# Designing a minibinder for a glutathione-dependent peroxiredoxin

The target is a glutathione-dependent peroxiredoxin from Pseudomonadota, a member of a family of enzymes that reduce peroxides.

Target sequence: MSIGVGDSFPSGTFLLKDHEGVKHISTEEYFKSKKVVLFALPGAFTPTCSAKHLPSYIKNYEQILEKGVTVVACMAVNDPHVMRAWGESNSVVGKIDMLADTDCSISEALGLDMDFGKVMGRRSRRFSMVVENNIISKLFVEEVGAFEVSSAENMLKHL

The starting binder has 72 residues: HLKKLTEEEREEELAYFKRMYEETKEEYEEYKEEYEKNGKNGEFAELYKEFIEAAKAMIKLYEKLIKEAEAQ

The predicted pose of the binder on its target:
């Protein structure tokens, strides 16, 4: 693993679609002077992400904010239009930022990308982290196929 | 879903959505083919099932986005 707890979040650009369109947001600006809970997953609209991972953060959203977290964000390699639509389908617009790492460059810089084969391509692994003023302070990475340590329930135990 | 895009931006998004619609349909068929070839008990069988379902949802999404962009 090339990036871990205590390291700066790597430089890059998130894409975020809001009511005004697709915004390009540098990671430095996104995390500056904030305490952010970021969770990531292999893809929007997949059953596990839609039934387990994202819902865990929806259910625990208010409790996470009560721990001093400014922003809760979800990241995947889908384009920002897909991420926005997925957020809408889960009623999280205005709560959880649905961030697109469309070219997988941020996941790759983190060393948290994975090759899911020729057809499915390179995507983000399932993980969660806390980023405080650009520094990664907590990191929980799933084994392939698992959903255990990256849940909001586990995040809350460590906030 | 209302956005105020320039005409140029709208045309670019429409072209993008049409391309992604076609690519996602191709990916869907490829996921199904790989799943059938490797069988239900293949190494990544559950992952292929996950992405087959995601592809179906994304095809419908891009179709909707195309229609919205065409309606101006």

The site spans helices and loops of the target. It includes the stretch from Pro42 to Thr48, a region around Asp79, His81 and Val82, and a greasy patch formed by Phe116, Val119 and Met120. The binder meets it with two helices.

All structures and binding outcomes here are computed, and none has been checked by experiment. Each variant carries one replacement in the binder and is compared with the incumbent, the best design so far.

## Glu50→Leu

Problem: Might the Glu50→Leu variant be expected to bind the target more poorly?

Solution: Yes, much poorer binding is expected. Glu50, on the binder's second helix, lies against target Thr46, Pro47 and Thr48, and hydrogen-bonds to both the side chain and backbone of Thr48. With leucine, no reliable bound arrangement emerges. A hydrocarbon side chain cannot make those bonds, which probably explains the loss.

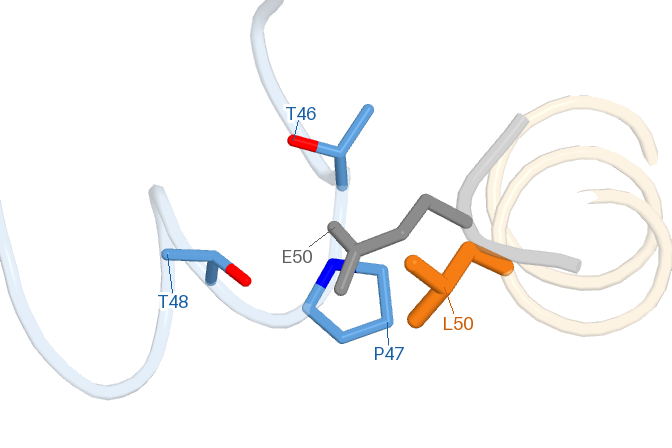
Glu50→Leu beside target Thr46, Pro47 and Thr48, with the old side chain gray, the new one orange and target residues blue. The close-ups each come from a single predicted structure, whose polar contacts are dashed; the discussion ignores those that don't recur across predictions.

## Met58→Leu

Problem: Is the Met58→Leu variant worth pursuing for binding?

Solution: Yes, it is predicted to bind better. On the second helix, Met58 contacts only target Val82, whereas leucine reaches Phe45 as well. Binder Leu61 also gains a contact with target Phe45, and binder Glu13 with target His81. Branched, less flexible leucine seems to fit this hydrophobic spot more snugly. This variant becomes the incumbent.

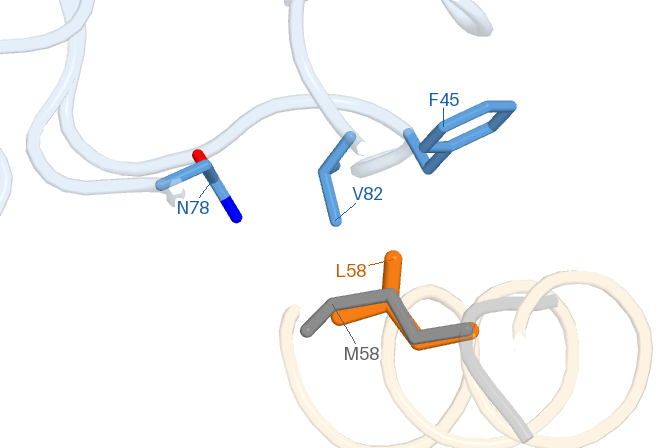
Met58→Leu with target Phe45, Asn78 and Val82.

## Glu13→Lys

Problem: Comment on whether Glu13→Lys favours or disfavours binding to the target.

Solution: It strongly disfavours predicted binding. Glu13, on the first helix, rests against target His81, but the lysine variant cannot be placed on the target with confidence. The reversed charge may be unwelcome near His81 and the target's positive Lys17.

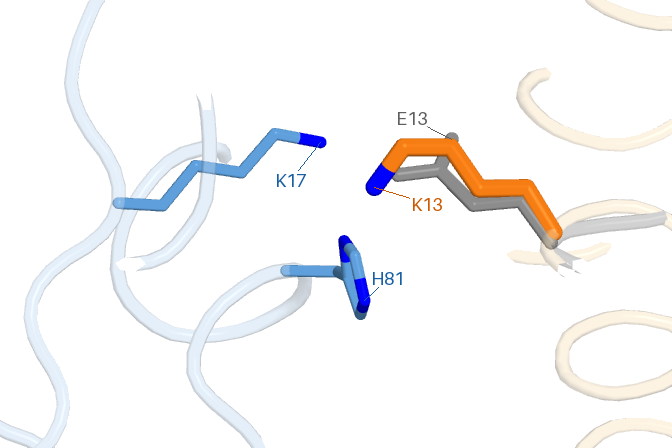
Glu13→Lys laid onto the earlier design's pose, with target Lys17 and His81.

## Glu50→Asp

Problem: State whether Glu50→Asp is favourable or unfavourable for binding.

Solution: Neither; it looks neutral in the prediction. Aspartate touches target Thr46 and Pro47 and keeps the hydrogen bond to the Thr48 side chain, though not to its backbone. A shorter carboxylate apparently suffices, and the incumbent stays. Binder Glu13 also leaves target His81 at no evident cost, suggesting that lysine's trouble at position 13 goes beyond losing that contact.

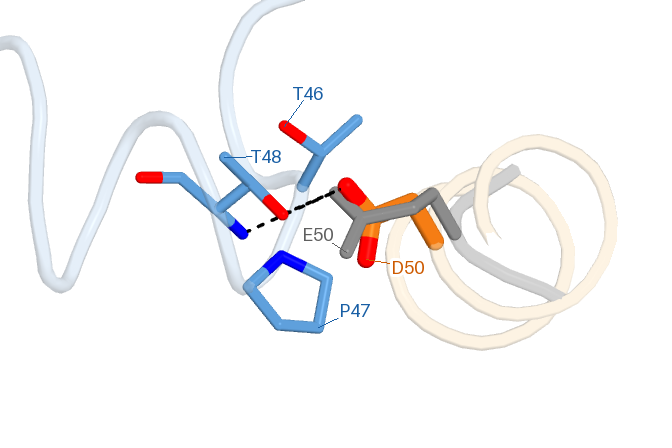
Glu50→Asp with target Thr46, Pro47 and Thr48.

## Tyr16→Ser

Problem: Does Tyr16→Ser improve binding to the target?

Solution: No, it makes predicted binding much worse. From the first helix, Tyr16 hydrogen-bonds to target Asp79 and lies against both Asp79 and His81. Serine makes no lasting contact. It still has a hydroxyl, but presumably lacks the reach and broad surface that the ring provides.

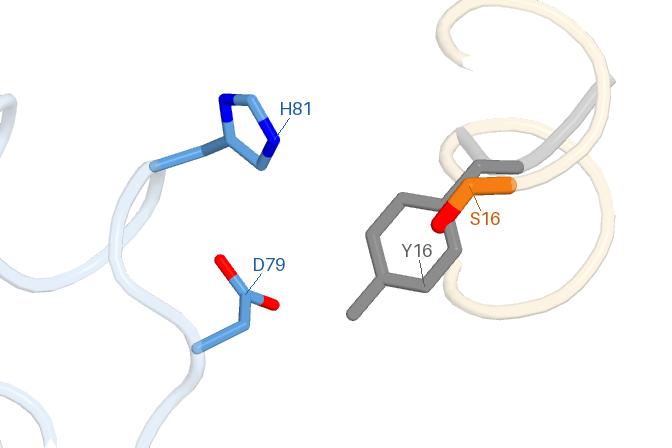
Tyr16→Ser with target Asp79 and His81.

## Glu50→Ser

Problem: Might the Glu50→Ser variant be expected to bind more poorly?

Solution: Yes, poorer binding is expected. Serine only grazes target Thr46 and Pro47, and both of glutamate's hydrogen bonds to Thr48 disappear, as does binder Glu13's contact with target His81. Polarity alone seems insufficient when the side chain is this short and uncharged.

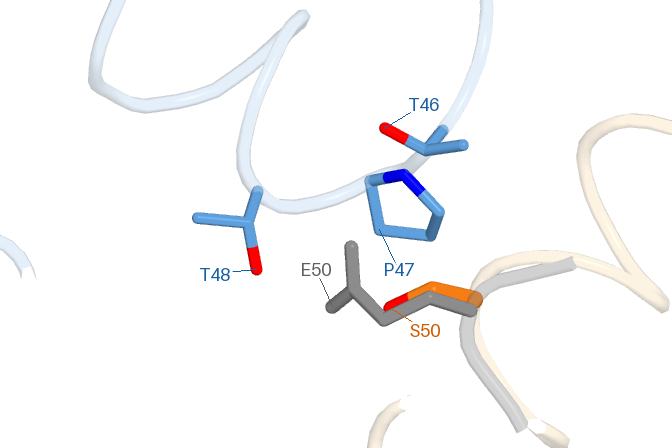
Glu50→Ser with target Thr46, Pro47 and Thr48.

## Met20→Asp

Problem: Is the Met20→Asp variant worth pursuing for binding?

Solution: No, it is predicted to bind far worse. Met20, on the first helix, has no persistent target contact, yet with aspartate there is no dependable model of the complex. Lost contacts cannot explain this. The new charge might repel nearby target Asp79 or disturb the binder's own packing.

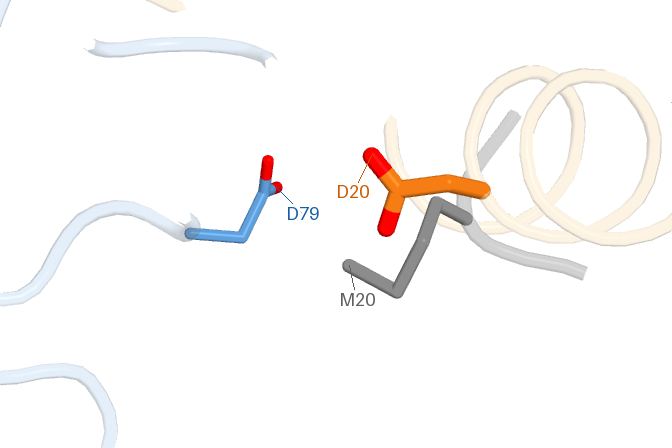
Met20→Asp with target Asp79.

## Glu50→Met

Problem: Comment on whether Glu50→Met favours or disfavours binding.

Solution: It heavily disfavours binding in the model. Methionine lies against target Thr46 and Pro47 but makes neither of glutamate's hydrogen bonds to Thr48. Since it has ample length, the missing ingredient is probably the carboxylate. Both hydrophobic substitutes fare worse than serine, perhaps because they cover polar target groups without bonding to them.

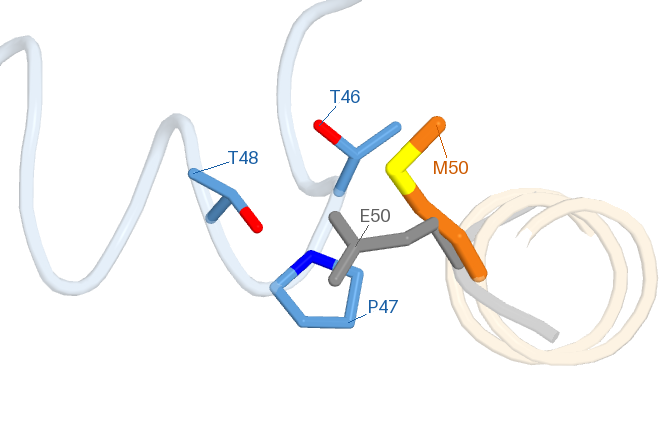
Glu50→Met with target Thr46, Pro47 and Thr48.

## Leu47→Glu

Problem: State whether Leu47→Glu is favourable or unfavourable for binding.

Solution: Favourable, according to the prediction. At this second-helix position, glutamate touches target Phe116 and Met120 just as leucine does. Binder Phe44 gains target Met114, and binder Tyr48 gains target Val119, while binder Glu30 loses Val119. Glutamate's methylene groups may preserve the packing while its charged tip faces water, though the contacts do not settle why it helps. The new incumbent carries both Glu47 and Leu58.

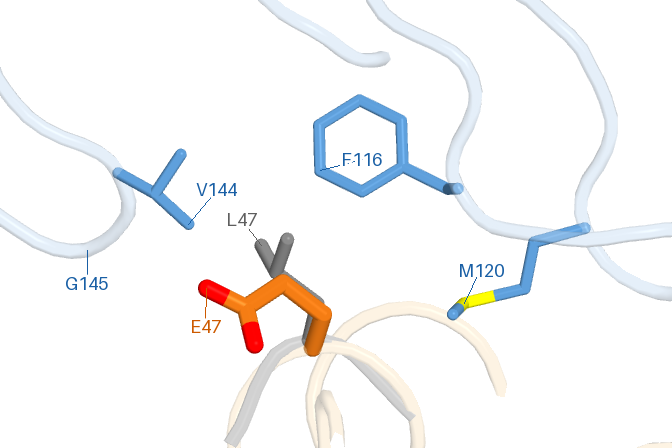
Leu47→Glu with target Phe116, Met120, Val144 and Gly145.

## Leu58→Phe

Problem: Does Leu58→Phe improve binding to the target?

Solution: No, computed binding is far worse. Phenylalanine keeps leucine's contacts with target Phe45 and Val82 and adds Ala44. Binder Glu30 regains target Val119, but binder Leu61 loses target Phe45. The ring may be too bulky to let the helix sit properly, so touching more residues need not mean fitting better.

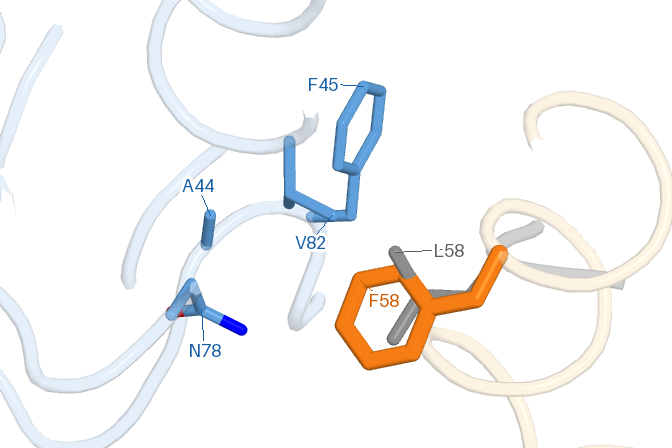
Leu58→Phe with target Ala44, Phe45, Asn78 and Val82.

## Glu43→Lys

Problem: Might the Glu43→Lys variant be expected to bind more poorly?

Solution: No; predicted binding is similar. Position 43 lies in a binder loop, where neither side chain keeps contact with the target. Distance probably makes this charge reversal harmless. The incumbent stays.

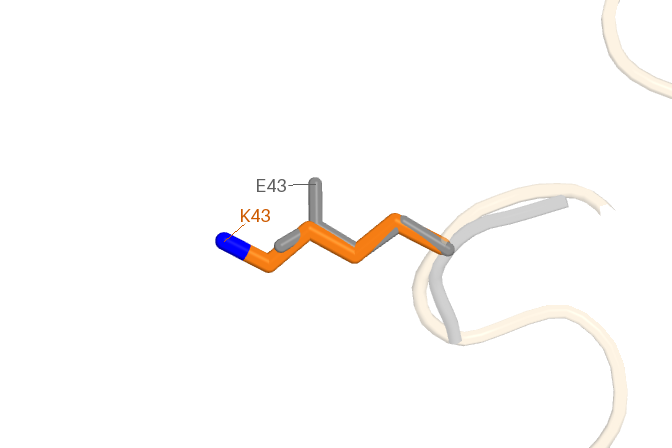
Glu43→Lys, with no target residue near enough to be drawn.

## Leu2→Glu

Problem: Is the Leu2→Glu variant worth pursuing for binding?

Solution: Not for binding; the prediction is essentially unchanged. Leu2, in the loop at the binder's N-terminus, only brushes target Asp18, His19 and Arg84. Glutamate sits near the like-charged target Glu88, but a flexible, exposed end can plausibly accommodate that. The replacement is not kept.

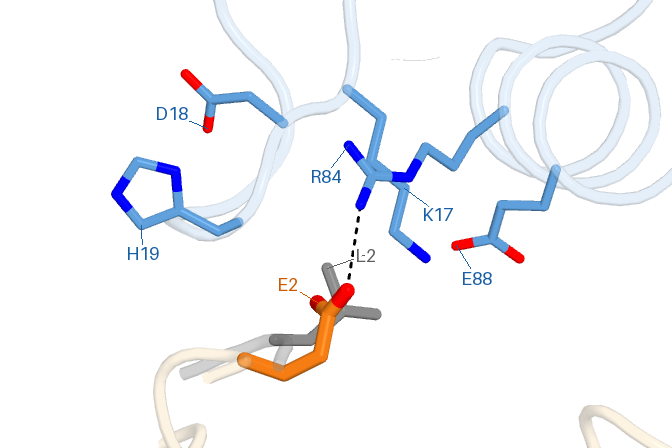
Leu2→Glu with target Lys17, Asp18, His19, Arg84 and Glu88.

## Leu58→Val

Problem: Comment on whether Leu58→Val favours or disfavours binding.

Solution: It sharply disfavours predicted binding. Valine keeps leucine's contact with target Val82 but no longer reaches Phe45, and binder Leu61 loses Phe45 too. Valine is probably too short, and its β-branching is less suited to a helix. Together with methionine and phenylalanine, it suggests that shape matters here as well as hydrophobicity.

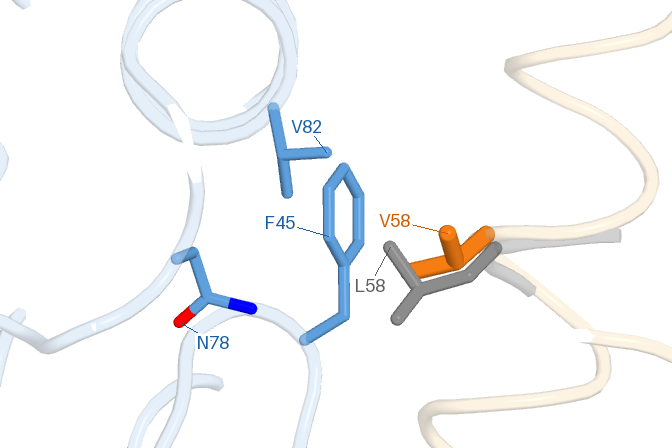
Leu58→Val with target Phe45, Asn78 and Val82.

## Glu46→Gln

Problem: State whether Glu46→Gln is favourable or unfavourable for binding.

Solution: Neither; modelled binding is about the same. Although position 46 is on the second helix, neither residue holds a contact with the target, so the charge appears dispensable. The incumbent keeps Glu46.

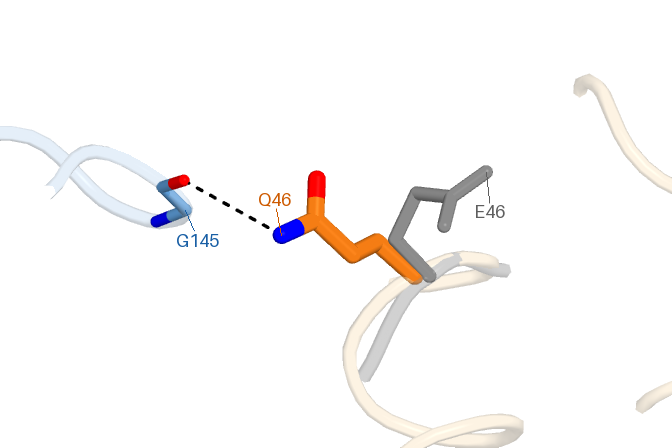
Glu46→Gln with target Gly145.

## Glu50→Asp alongside Glu47

Problem: Does Glu50→Asp improve binding now that the incumbent carries Glu47?

Solution: No, it is again predicted to be roughly neutral. Aspartate retains the contacts with target Thr46 and Pro47 and the hydrogen bond to the Thr48 side chain, while giving up the packing against Thr48 and the bond to its backbone. This supports the idea that the carboxylate matters more than its exact reach. Glu50 remains.

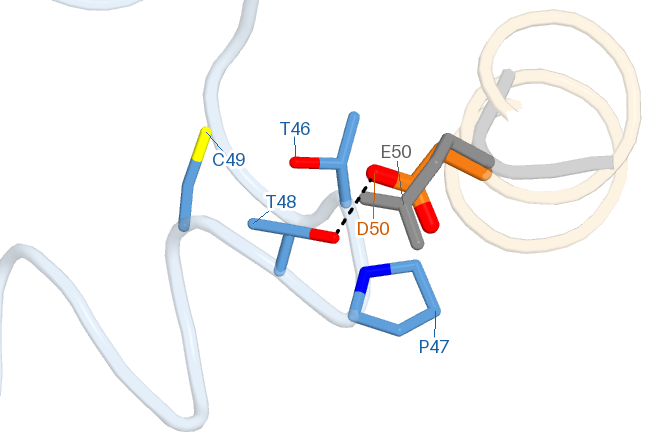
Glu50→Asp with target Thr46, Pro47, Thr48 and Cys49.

## Phe51→Asp

Problem: Might the Phe51→Asp variant be expected to bind more poorly?

Solution: Yes, far poorer binding is expected. From the second helix, Phe51 nestles among target Pro42, Thr46, Met120 and Arg123. The aspartate variant finds no convincing placement. Pairing with Arg123 might seem attractive, but a small charged group probably cannot replace a ring in these largely nonpolar surroundings.

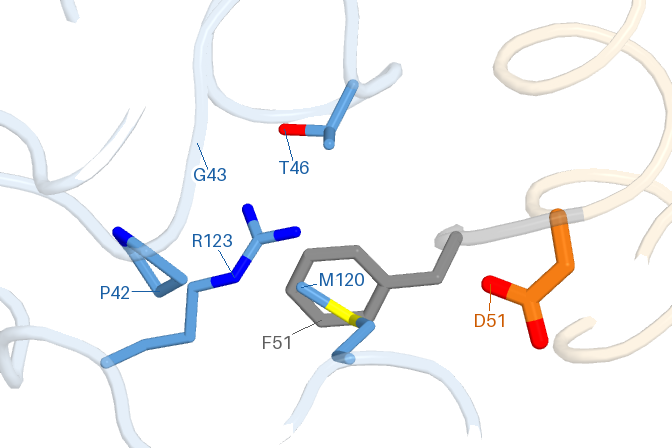
Phe51→Asp with target Pro42, Gly43, Thr46, Met120 and Arg123.

## The resulting design

The best design combines Met58→Leu and Leu47→Glu. Its predicted binding is far better than that of the starting binder, and its interface is modelled with confidence.

Final sequence: HLKKLTEEEREEELAYFKRMYEETKEEYEEYKEEYEKNGKNGEFAEEYKEFIEAAKALIKLYEKLIKEAEAQ

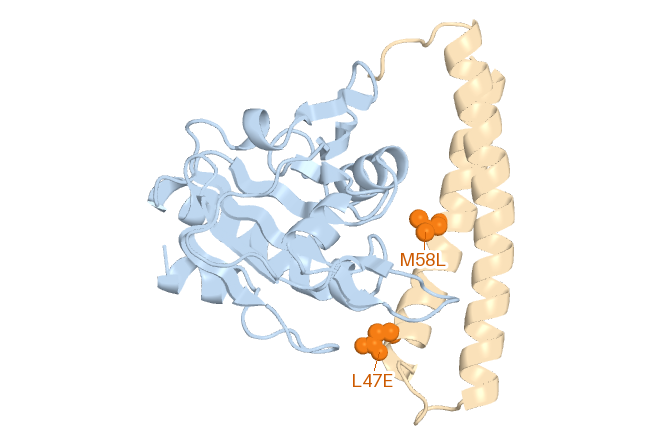
The whole final complex, with the target pale blue, the binder pale orange and the side chains that differ from the start as orange spheres.

## What this target wants

The predictions favour three anchors on the binder: a carboxylate at position 50, glutamate or aspartate, to bond with target Thr48; phenylalanine at 51 to fill the space by target Pro42 and Met120; and tyrosine at 16 to reach target Asp79 and His81. At binder position 58, leucine is the best tested fit against target Phe45 and Val82. At 47, glutamate is preferred to leucine, even beside target Phe116 and Met120.

Other binder residues contribute in the model but remain untested. Tyr31, Phe44 and Tyr48 cover the patch around target Met120, Ala54, Ala57 and Leu61 meet target Phe45, and Tyr62 hydrogen-bonds to target Asp79.

On the binder, the predictions argue against uncharged residues at 50, especially hydrophobic ones, against phenylalanine or valine at 58, and against serine at 16, lysine at 13 and aspartate at 20 or 51. Peripheral positions 2, 43 and 46 tolerate the changes in charge tried, with no predicted gain.